Researcher: The target is putative redox-active disulfide protein 2 from Bacteroidales, possibly just one domain of it: MNIMVIGAGCSACSLLYNNTVMAAQELGIDTEIVFEHDISKGLAYEVLQLPALIINDKVAAYGKDLSVDKVKKILEEYV

The starting antibody Fv is: VH: EVKLLESGPGLVAPSESLSITCTISGFSLTKYGVSWIRQPPGKGLEWLGVIWSSGKTNFNSLFKSRLSITRDNSKSQVFLEMDSLQTDDTAMYYCAKNKGQTIMEYWGQGTSVTVSS VL: EIVMTQSPKFMSTSIGDRVNITCKATQNALRQVTWYQQKPGQSPQALIFLADRRHTGVPARFTGSGSGTDFTLTINNVKSEDLADYFCLQSFYKPRTFGSGTKLEIK

Predicted structure:
Amino acid sequence: MNIMVIGAGCSACSLLYNNTVMAAQELGIDTEIVFEHDISKGLAYEVLQLPALIINDKVAAYGKDLSVDKVKKILEEYV
Amino acid sequence: EVKLLESGPGLVAPSESLSITCTISGFSLTKYGVSWIRQPPGKGLEWLGVIWSSGKTNFNSLFKSRLSITRDNSKSQVFLEMDSLQTDDTAMYYCAKNKGQTIMEYWGQGTSVTVSS
Amino acid sequence: EIVMTQSPKFMSTSIGDRVNITCKATQNALRQVTWYQQKPGQSPQALIFLADRRHTGVPARFTGSGSGTDFTLTINNVKSEDLADYFCLQSFYKPRTFGSGTKLEIK
Repeated sequence: MNIMVIGAGCSACSLLYNNTVMAAQELGIDTEIVFEHDISKGLAYEVLQLPALIINDKVAAYGKDLSVDKVKKILEEYV
Repeated sequence: EVKLLESGPGLVAPSESLSITCTISGFSLTKYGVSWIRQPPGKGLEWLGVIWSSGKTNFNSLFKSRLSITRDNSKSQVFLEMDSLQTDDTAMYYCAKNKGQTIMEYWGQGTSVTVSS
Repeated sequence: EIVMTQSPKFMSTSIGDRVNITCKATQNALRQVTWYQQKPGQSPQALIFLADRRHTGVPARFTGSGSGTDFTLTINNVKSEDLADYFCLQSFYKPRTFGSGTKLEIK
């Protein structure tokens, strides 16, 4: 499993990253959570908005209203 | 019961290479990553790098390409290699079991490495 | 490199006291700070992760707080076994960096 948050470094982007780290920690997922600031990489994943949560090289969700619990439920589908 | 034990050479001459073996028990290297940390005498802690359960590695960029971390899952061993040692590489070297990205949960007792001519 | 500045460097306290150890980051580390305890002659042990969550088996008298740049480890009702060095670690910026450490002595 690889996990990435892609965003331009805004507060919403940092919040999604932090919530993703917290969710992965609670699930015991043994990987680095990548915070990608190079938004041009979003084109490779067909990202439609920022911030985006990328799991196994595919967009899993976008950052609006993604709580720790919501991210945790998303991550659980991949464990 | 989780245990980690570091085994290293003790004394290394300047410009030579360091090899340390971390032997683990009580967990699987396929489920939990292992981090390496050092502590120079009378000083604070310095993070060196990690091998994740996937086998992917991350290194402290301050050590550039001097570091290599590998493992043998069947022997429950993780290996730290460091090249071109200098006297300021003298330290206690630890391996630690990760619990996710944020915790180095269980640490070995450490192995002392002295770099001296 | 992000610097983690710990204070105080040394502290002498009495059993039963409340102790605050602070760690200040040069840049916003969000909540990705972990606190470690290193007793004399021992390897470090995790106390607090994600700024304020106790690791399994850590007594409730250890608490963590803060976010952003200012983080605090609080030890309530200090006991003799709390004699140790204490370190914060930030995990948001690469490389991960430890604070300089706080030596806690018991009178």

How does it sit?

Modeller: All structures and binding effects here are computed estimates that experiments would have to confirm. Numbering is sequential along each chain. HC and LC mark the binder's heavy and light chains, and unmarked residues are the target's.

The light chain covers a helix, touching Y17, V21, M22 and Q25, and reaches strand residue F35. HC CDR-H3 hydrogen-bonds to Q25, largely through its backbone, while HC G33, W52 and S53 meet the loop around D30. Salt bridges link the light chain to E26 and E32.

Researcher: What does HC Y32Q+G100S do?

Modeller: HC Y32 grazes D30, and HC G100 grazes Q25 and I29. Predicted binding is weaker. The serine hydrogen-bonds to Q25, but the backbone bonds from HC K99, Q101 and T102 disappear, probably a poor trade.

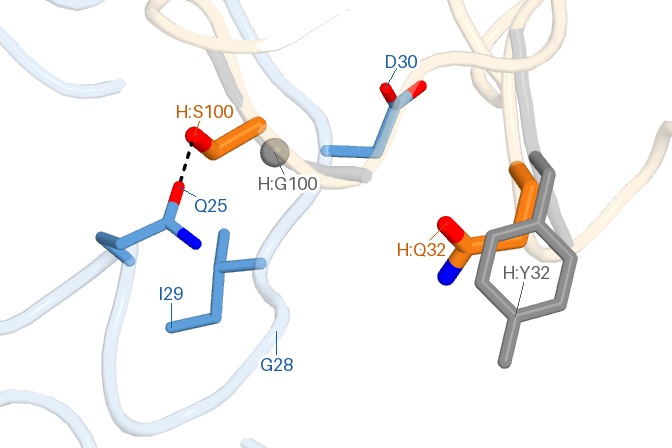
HC Y32Q+G100S near Q25, G28, I29 and D30, with old side chains gray, new ones orange and target residues blue. Dashes in these pictures mark polar contacts in a single prediction; the text follows the consensus of the predictions, so the two can differ.

Researcher: And HC W52D?

Modeller: This CDR-H2 tryptophan lies against D30, T31 and E32. The modelled interface deteriorates. Aspartate hardly reaches D30, and HC N58 loses its bond to E32. A small acid probably suits this acidic loop less than a broad ring.

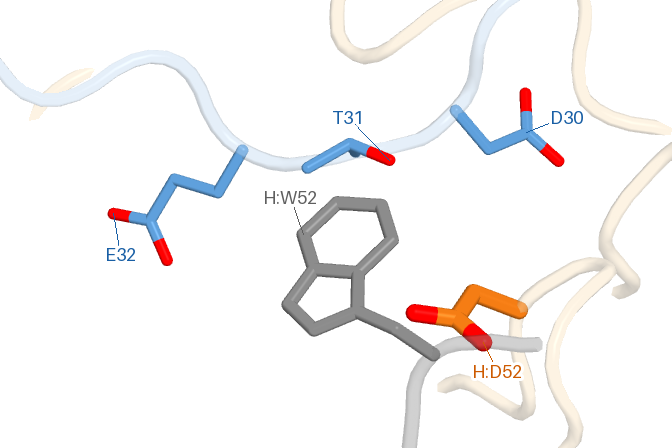
HC W52D beside D30, T31 and E32.

Researcher: What about HC N98P+I103N, in CDR-H3?

Modeller: HC N98 only brushes D30, and HC I103 brushes Q25. The design is predicted to bind far worse, with no reliable placement. Either mutation might disturb the loop's shape.

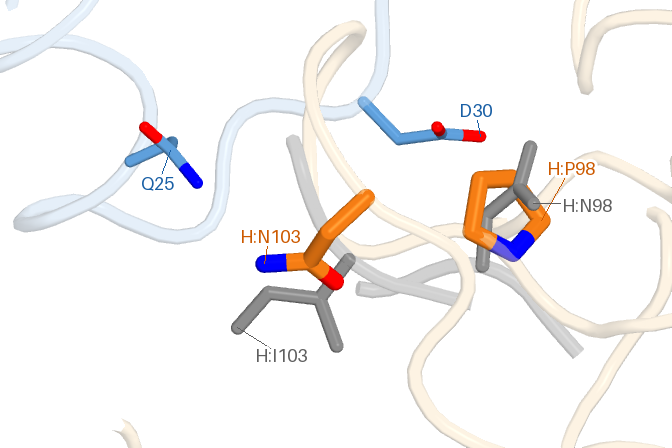
HC N98P+I103N near Q25 and D30.

Researcher: How does LC R53Y fare?

Modeller: The CDR-L2 arginine forms a salt bridge with E26. Replacing it is predicted to be harmless, though no gain. Tyrosine rests against M22, and that packing may offset the lost charge pair. The starting design stays.

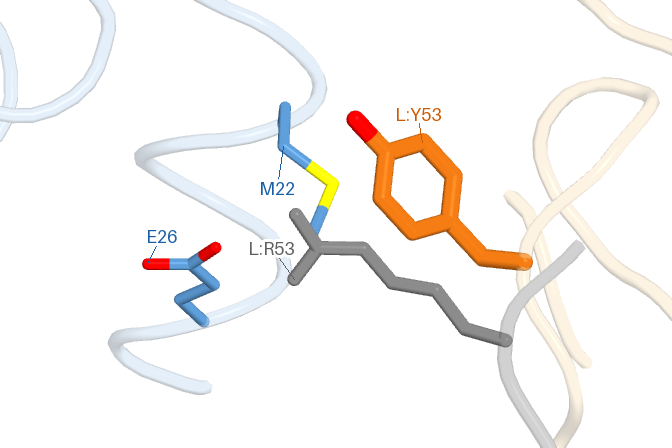
LC R53Y with M22 and E26.

Researcher: And LC R31W+K94G?

Modeller: LC R31 skims N18, while LC K94 pairs with E32. Together they are predicted to weaken binding. Tryptophan covers N18 and M22, but glycine makes no lasting contact. The lost salt bridge may be responsible, though the effects can't be separated.

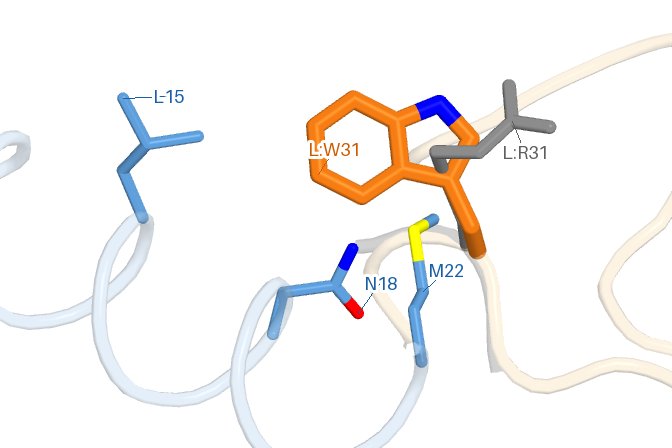
LC R31W near L15, N18 and M22.

Researcher: What happens with HC I103E?

Modeller: The isoleucine makes only glancing contact with Q25. Predicted binding is much weaker. Glutamate touches just as lightly, and HC T102 stops packing against Q25. The contacts explain little; perhaps isoleucine's nonpolar bulk supports the loop.

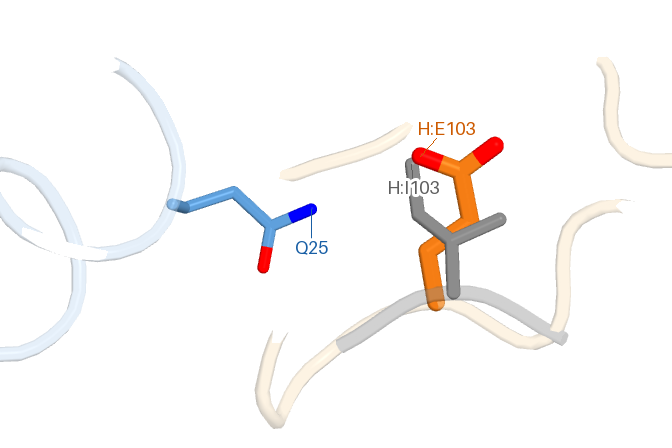
HC I103E beside Q25.

Researcher: And HC I103P?

Modeller: Replacing that same isoleucine at the edge of Q25 is predicted to be very harmful, leaving no dependable pose. Proline is nonpolar but constrains the backbone, so shape probably matters too.

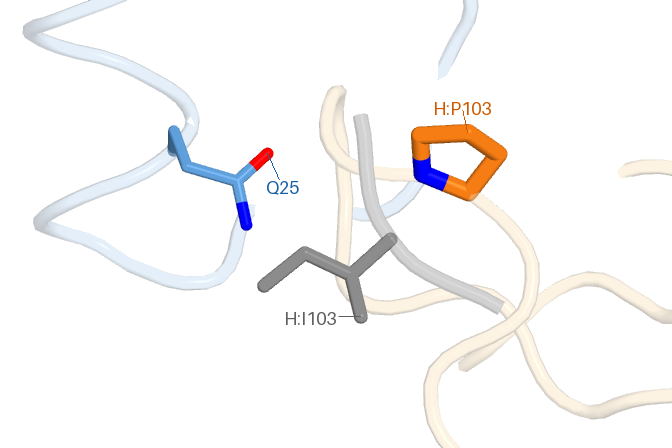
HC I103P near Q25, laid onto the earlier design's pose.

Researcher: What does LC L30R+R53S do?

Modeller: LC L30 lies against S14, and LC R53 pairs with E26. The modelled interface deteriorates sharply, and the binder's position becomes uncertain. Tyrosine was tolerated at LC 53, which casts suspicion on losing the leucine, but serine could also contribute.

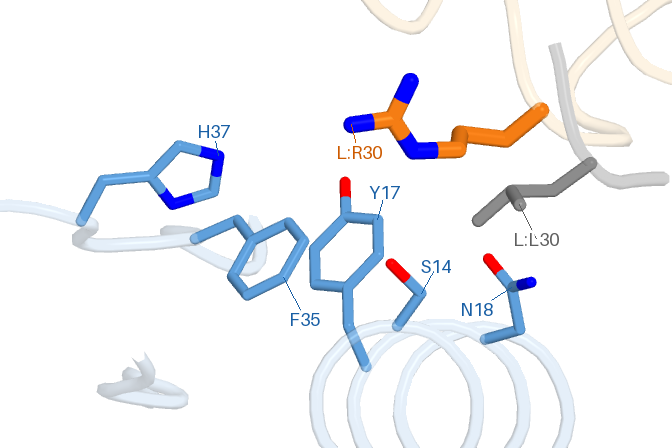
LC L30R near S14, Y17, N18, F35 and H37.

Researcher: How about HC G33E+G100N?

Modeller: HC G33 bonds to D30 through its backbone, and HC G100 skims Q25 and I29. This design is predicted to bind much worse and has no trustworthy pose. Side chains may crowd these close approaches, and glutamate could repel D30.

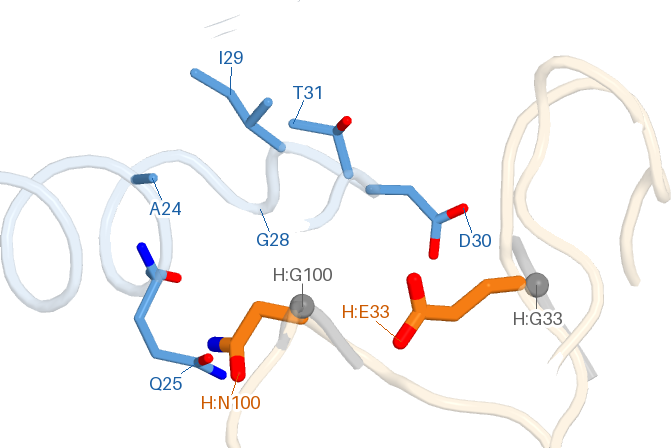
HC G33E+G100N near Q25, I29 and D30, laid onto the earlier design's pose.

Researcher: And HC K99F+Q101S?

Modeller: Both original residues make backbone bonds to Q25, and HC Q101 also bonds to Y17 and the I33 backbone. Predicted binding is stronger, making this the best design so far. The Q25 bonds persist and HC I103 now packs there, although the Y17 and I33 contacts go. The loop may sit better, but neither mutation can be credited alone.

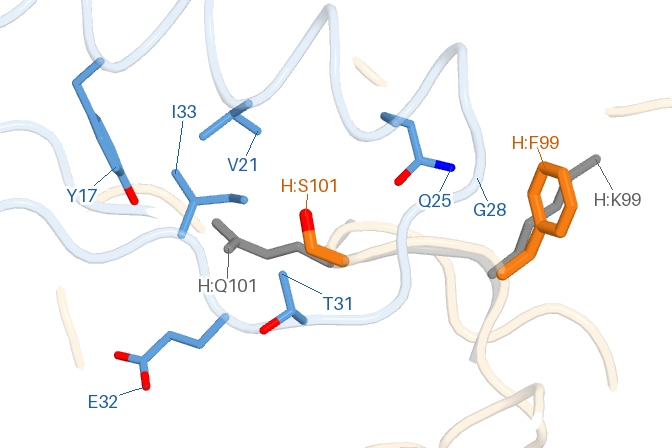
HC K99F+Q101S near Y17, Q25, G28 and I33.

Researcher: On that design, what does HC F99L + LC R53Y do?

Modeller: HC F99 has its backbone bond to Q25, and LC R53 its salt bridge to E26. The pair is predicted to weaken binding greatly, with no convincing placement. Since LC R53Y was neutral earlier, losing the aromatic ring is the likelier cause, though the background has changed.

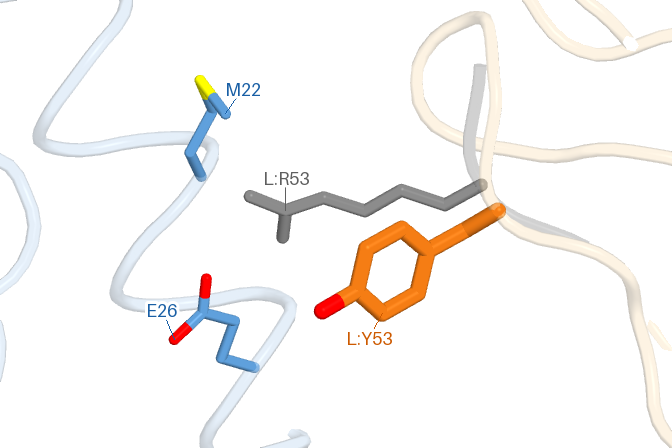
LC R53Y near M22 and E26, laid onto the earlier design's pose.

Researcher: What about HC G100S alone?

Modeller: The glycine lightly touches Q25, G28, I29 and D30. Predicted binding is far weaker, and no reliable pose emerges. Even a small side chain may be too much here.

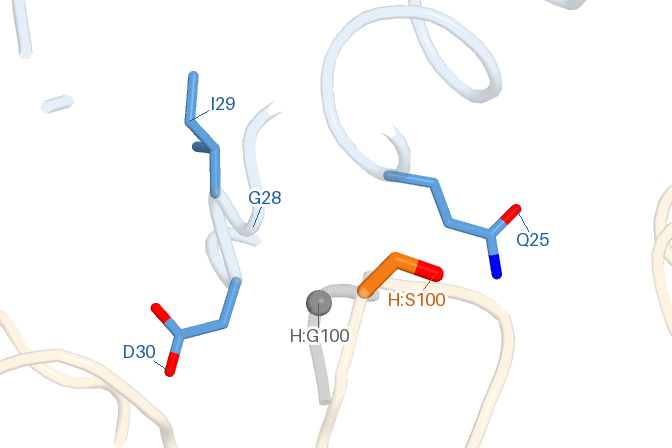
HC G100S beside Q25, G28, I29 and D30.

Researcher: And HC Y32Q alone?

Modeller: This CDR-H1 tyrosine just brushes D30. Predicted binding is essentially unchanged, so the mutation isn't kept. Glutamine brushes D30 too, suggesting that HC G100S caused the loss when they were combined.

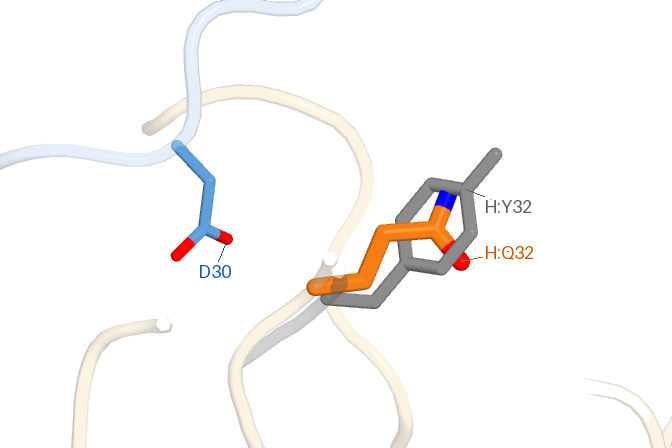
HC Y32Q beside D30.

Researcher: How does LC R31I fare?

Modeller: In the best design so far, this CDR-L1 arginine rests on M22. The modelled interface improves, and the mutation is carried forward. Isoleucine contacts both N18 and M22, while LC L30 gains F35 and LC L50 gains V21. A compact nonpolar side chain probably seats the light chain more snugly.

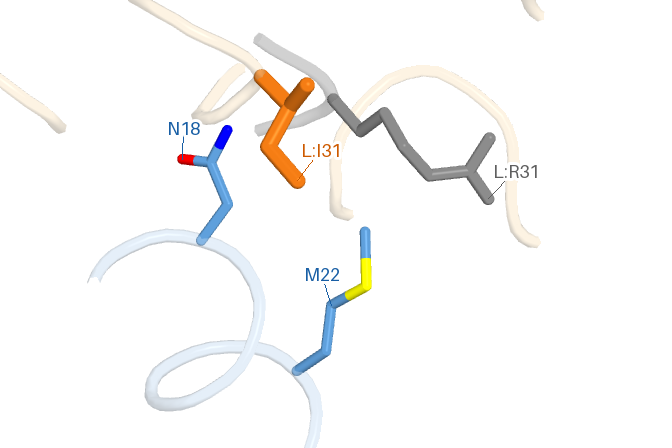
LC R31I with N18 and M22.

Researcher: What does HC G100S do in this background?

Modeller: The glycine still skims Q25 and G28 through D30. The mutation is predicted to be very harmful. Serine presses on Q25, and HC F99, S101 and T102 lose their backbone bonds to it. Glycine apparently allows the close fit those bonds need.

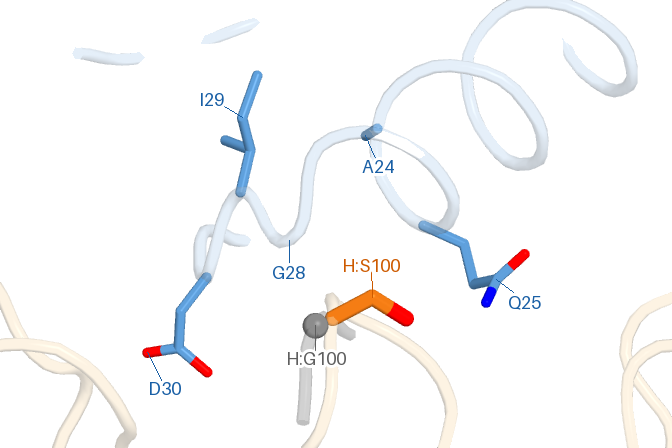
HC G100S near A24, Q25, G28, I29 and D30.

Researcher: And HC T102V + LC P95Q?

Modeller: HC T102 packs against Q25 and bonds to it through backbone and side chain; LC P95 has no stable target contact. The design is predicted to bind better, and both mutations are kept. Valine retains the backbone bond and packing, so the hydroxyl seems dispensable. LC Q95 stays off the target, but LC R96 replaces LC K94 as the partner of E32, perhaps through a shift in CDR-L3. Either mutation could explain the gain.

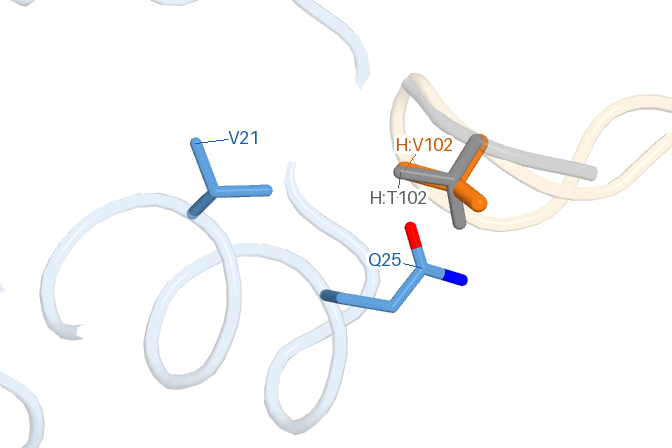
HC T102V with V21 and Q25.

Researcher: What about LC L30I?

Modeller: The leucine now lies against Y17 and F35. Predicted binding is weaker. Isoleucine touches the same rings, while HC S53 loses packing on D30. The contacts give no clear reason, though the different branching may fit less well.

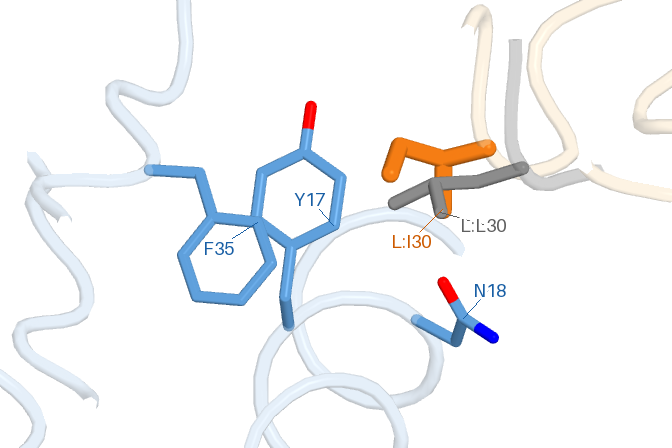
LC L30I near Y17, N18 and F35.

Researcher: And LC L30S+R96N?

Modeller: LC L30 packs against Y17 and F35, and LC R96 pairs with E32. The modelled interface deteriorates severely, leaving no credible pose. Removing both nonpolar packing and a salt bridge is the likely cause, in unknown proportions.

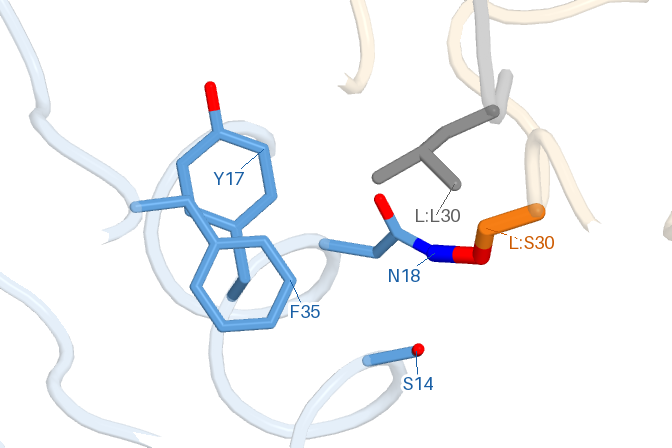
LC L30S near S14, Y17, N18 and F35.

Researcher: Which design is best overall?

Modeller: The one carrying HC K99F+Q101S+T102V and LC R31I+P95Q. It is predicted to bind far better than the start, with a confidently modelled interface: VH: EVKLLESGPGLVAPSESLSITCTISGFSLTKYGVSWIRQPPGKGLEWLGVIWSSGKTNFNSLFKSRLSITRDNSKSQVFLEMDSLQTDDTAMYYCAKNFGSVIMEYWGQGTSVTVSS VL: EIVMTQSPKFMSTSIGDRVNITCKATQNALIQVTWYQQKPGQSPQALIFLADRRHTGVPARFTGSGSGTDFTLTINNVKSEDLADYFCLQSFYKQRTFGSGTKLEIK

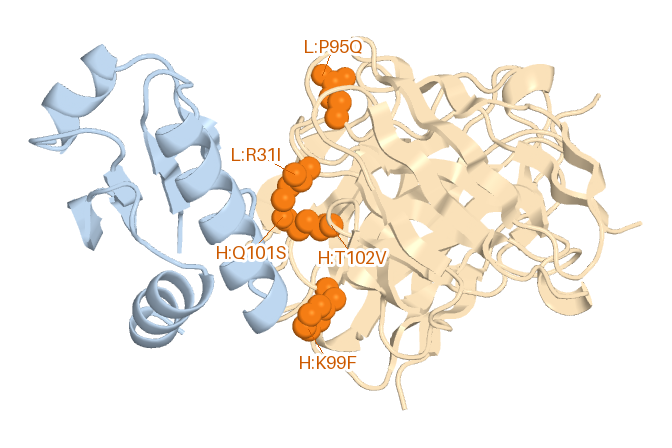
The final complex, with the target pale blue, the binder pale orange and side chains that differ from the start as orange spheres.

Researcher: What does this target want from a binder?

Modeller: The predictions favor a CDR-H3 whose backbone bonds to Q25 from HC 99, 101 and 102. The preferred loop has phenylalanine at HC 99, glycine at HC 100, serine at HC 101, valine at HC 102 and isoleucine at HC 103, although some of these arrived in pairs.

On the helix and nearby strand, they favor nonpolar packing: LC L30 and F92 against Y17 and F35, LC I31 by N18, and LC L50 on M22. The acidic loop suits the ring of HC W52, hydrogen bonds from HC G33 and S53 to D30, and a positive partner for E32. The salt bridge to E26 looks optional.

They disfavor a side chain at HC 100, aspartate at HC 52, glutamate or proline at HC 103, and even isoleucine in place of LC L30. Above all, they argue against gaining a side-chain contact at the cost of the backbone bonds to Q25.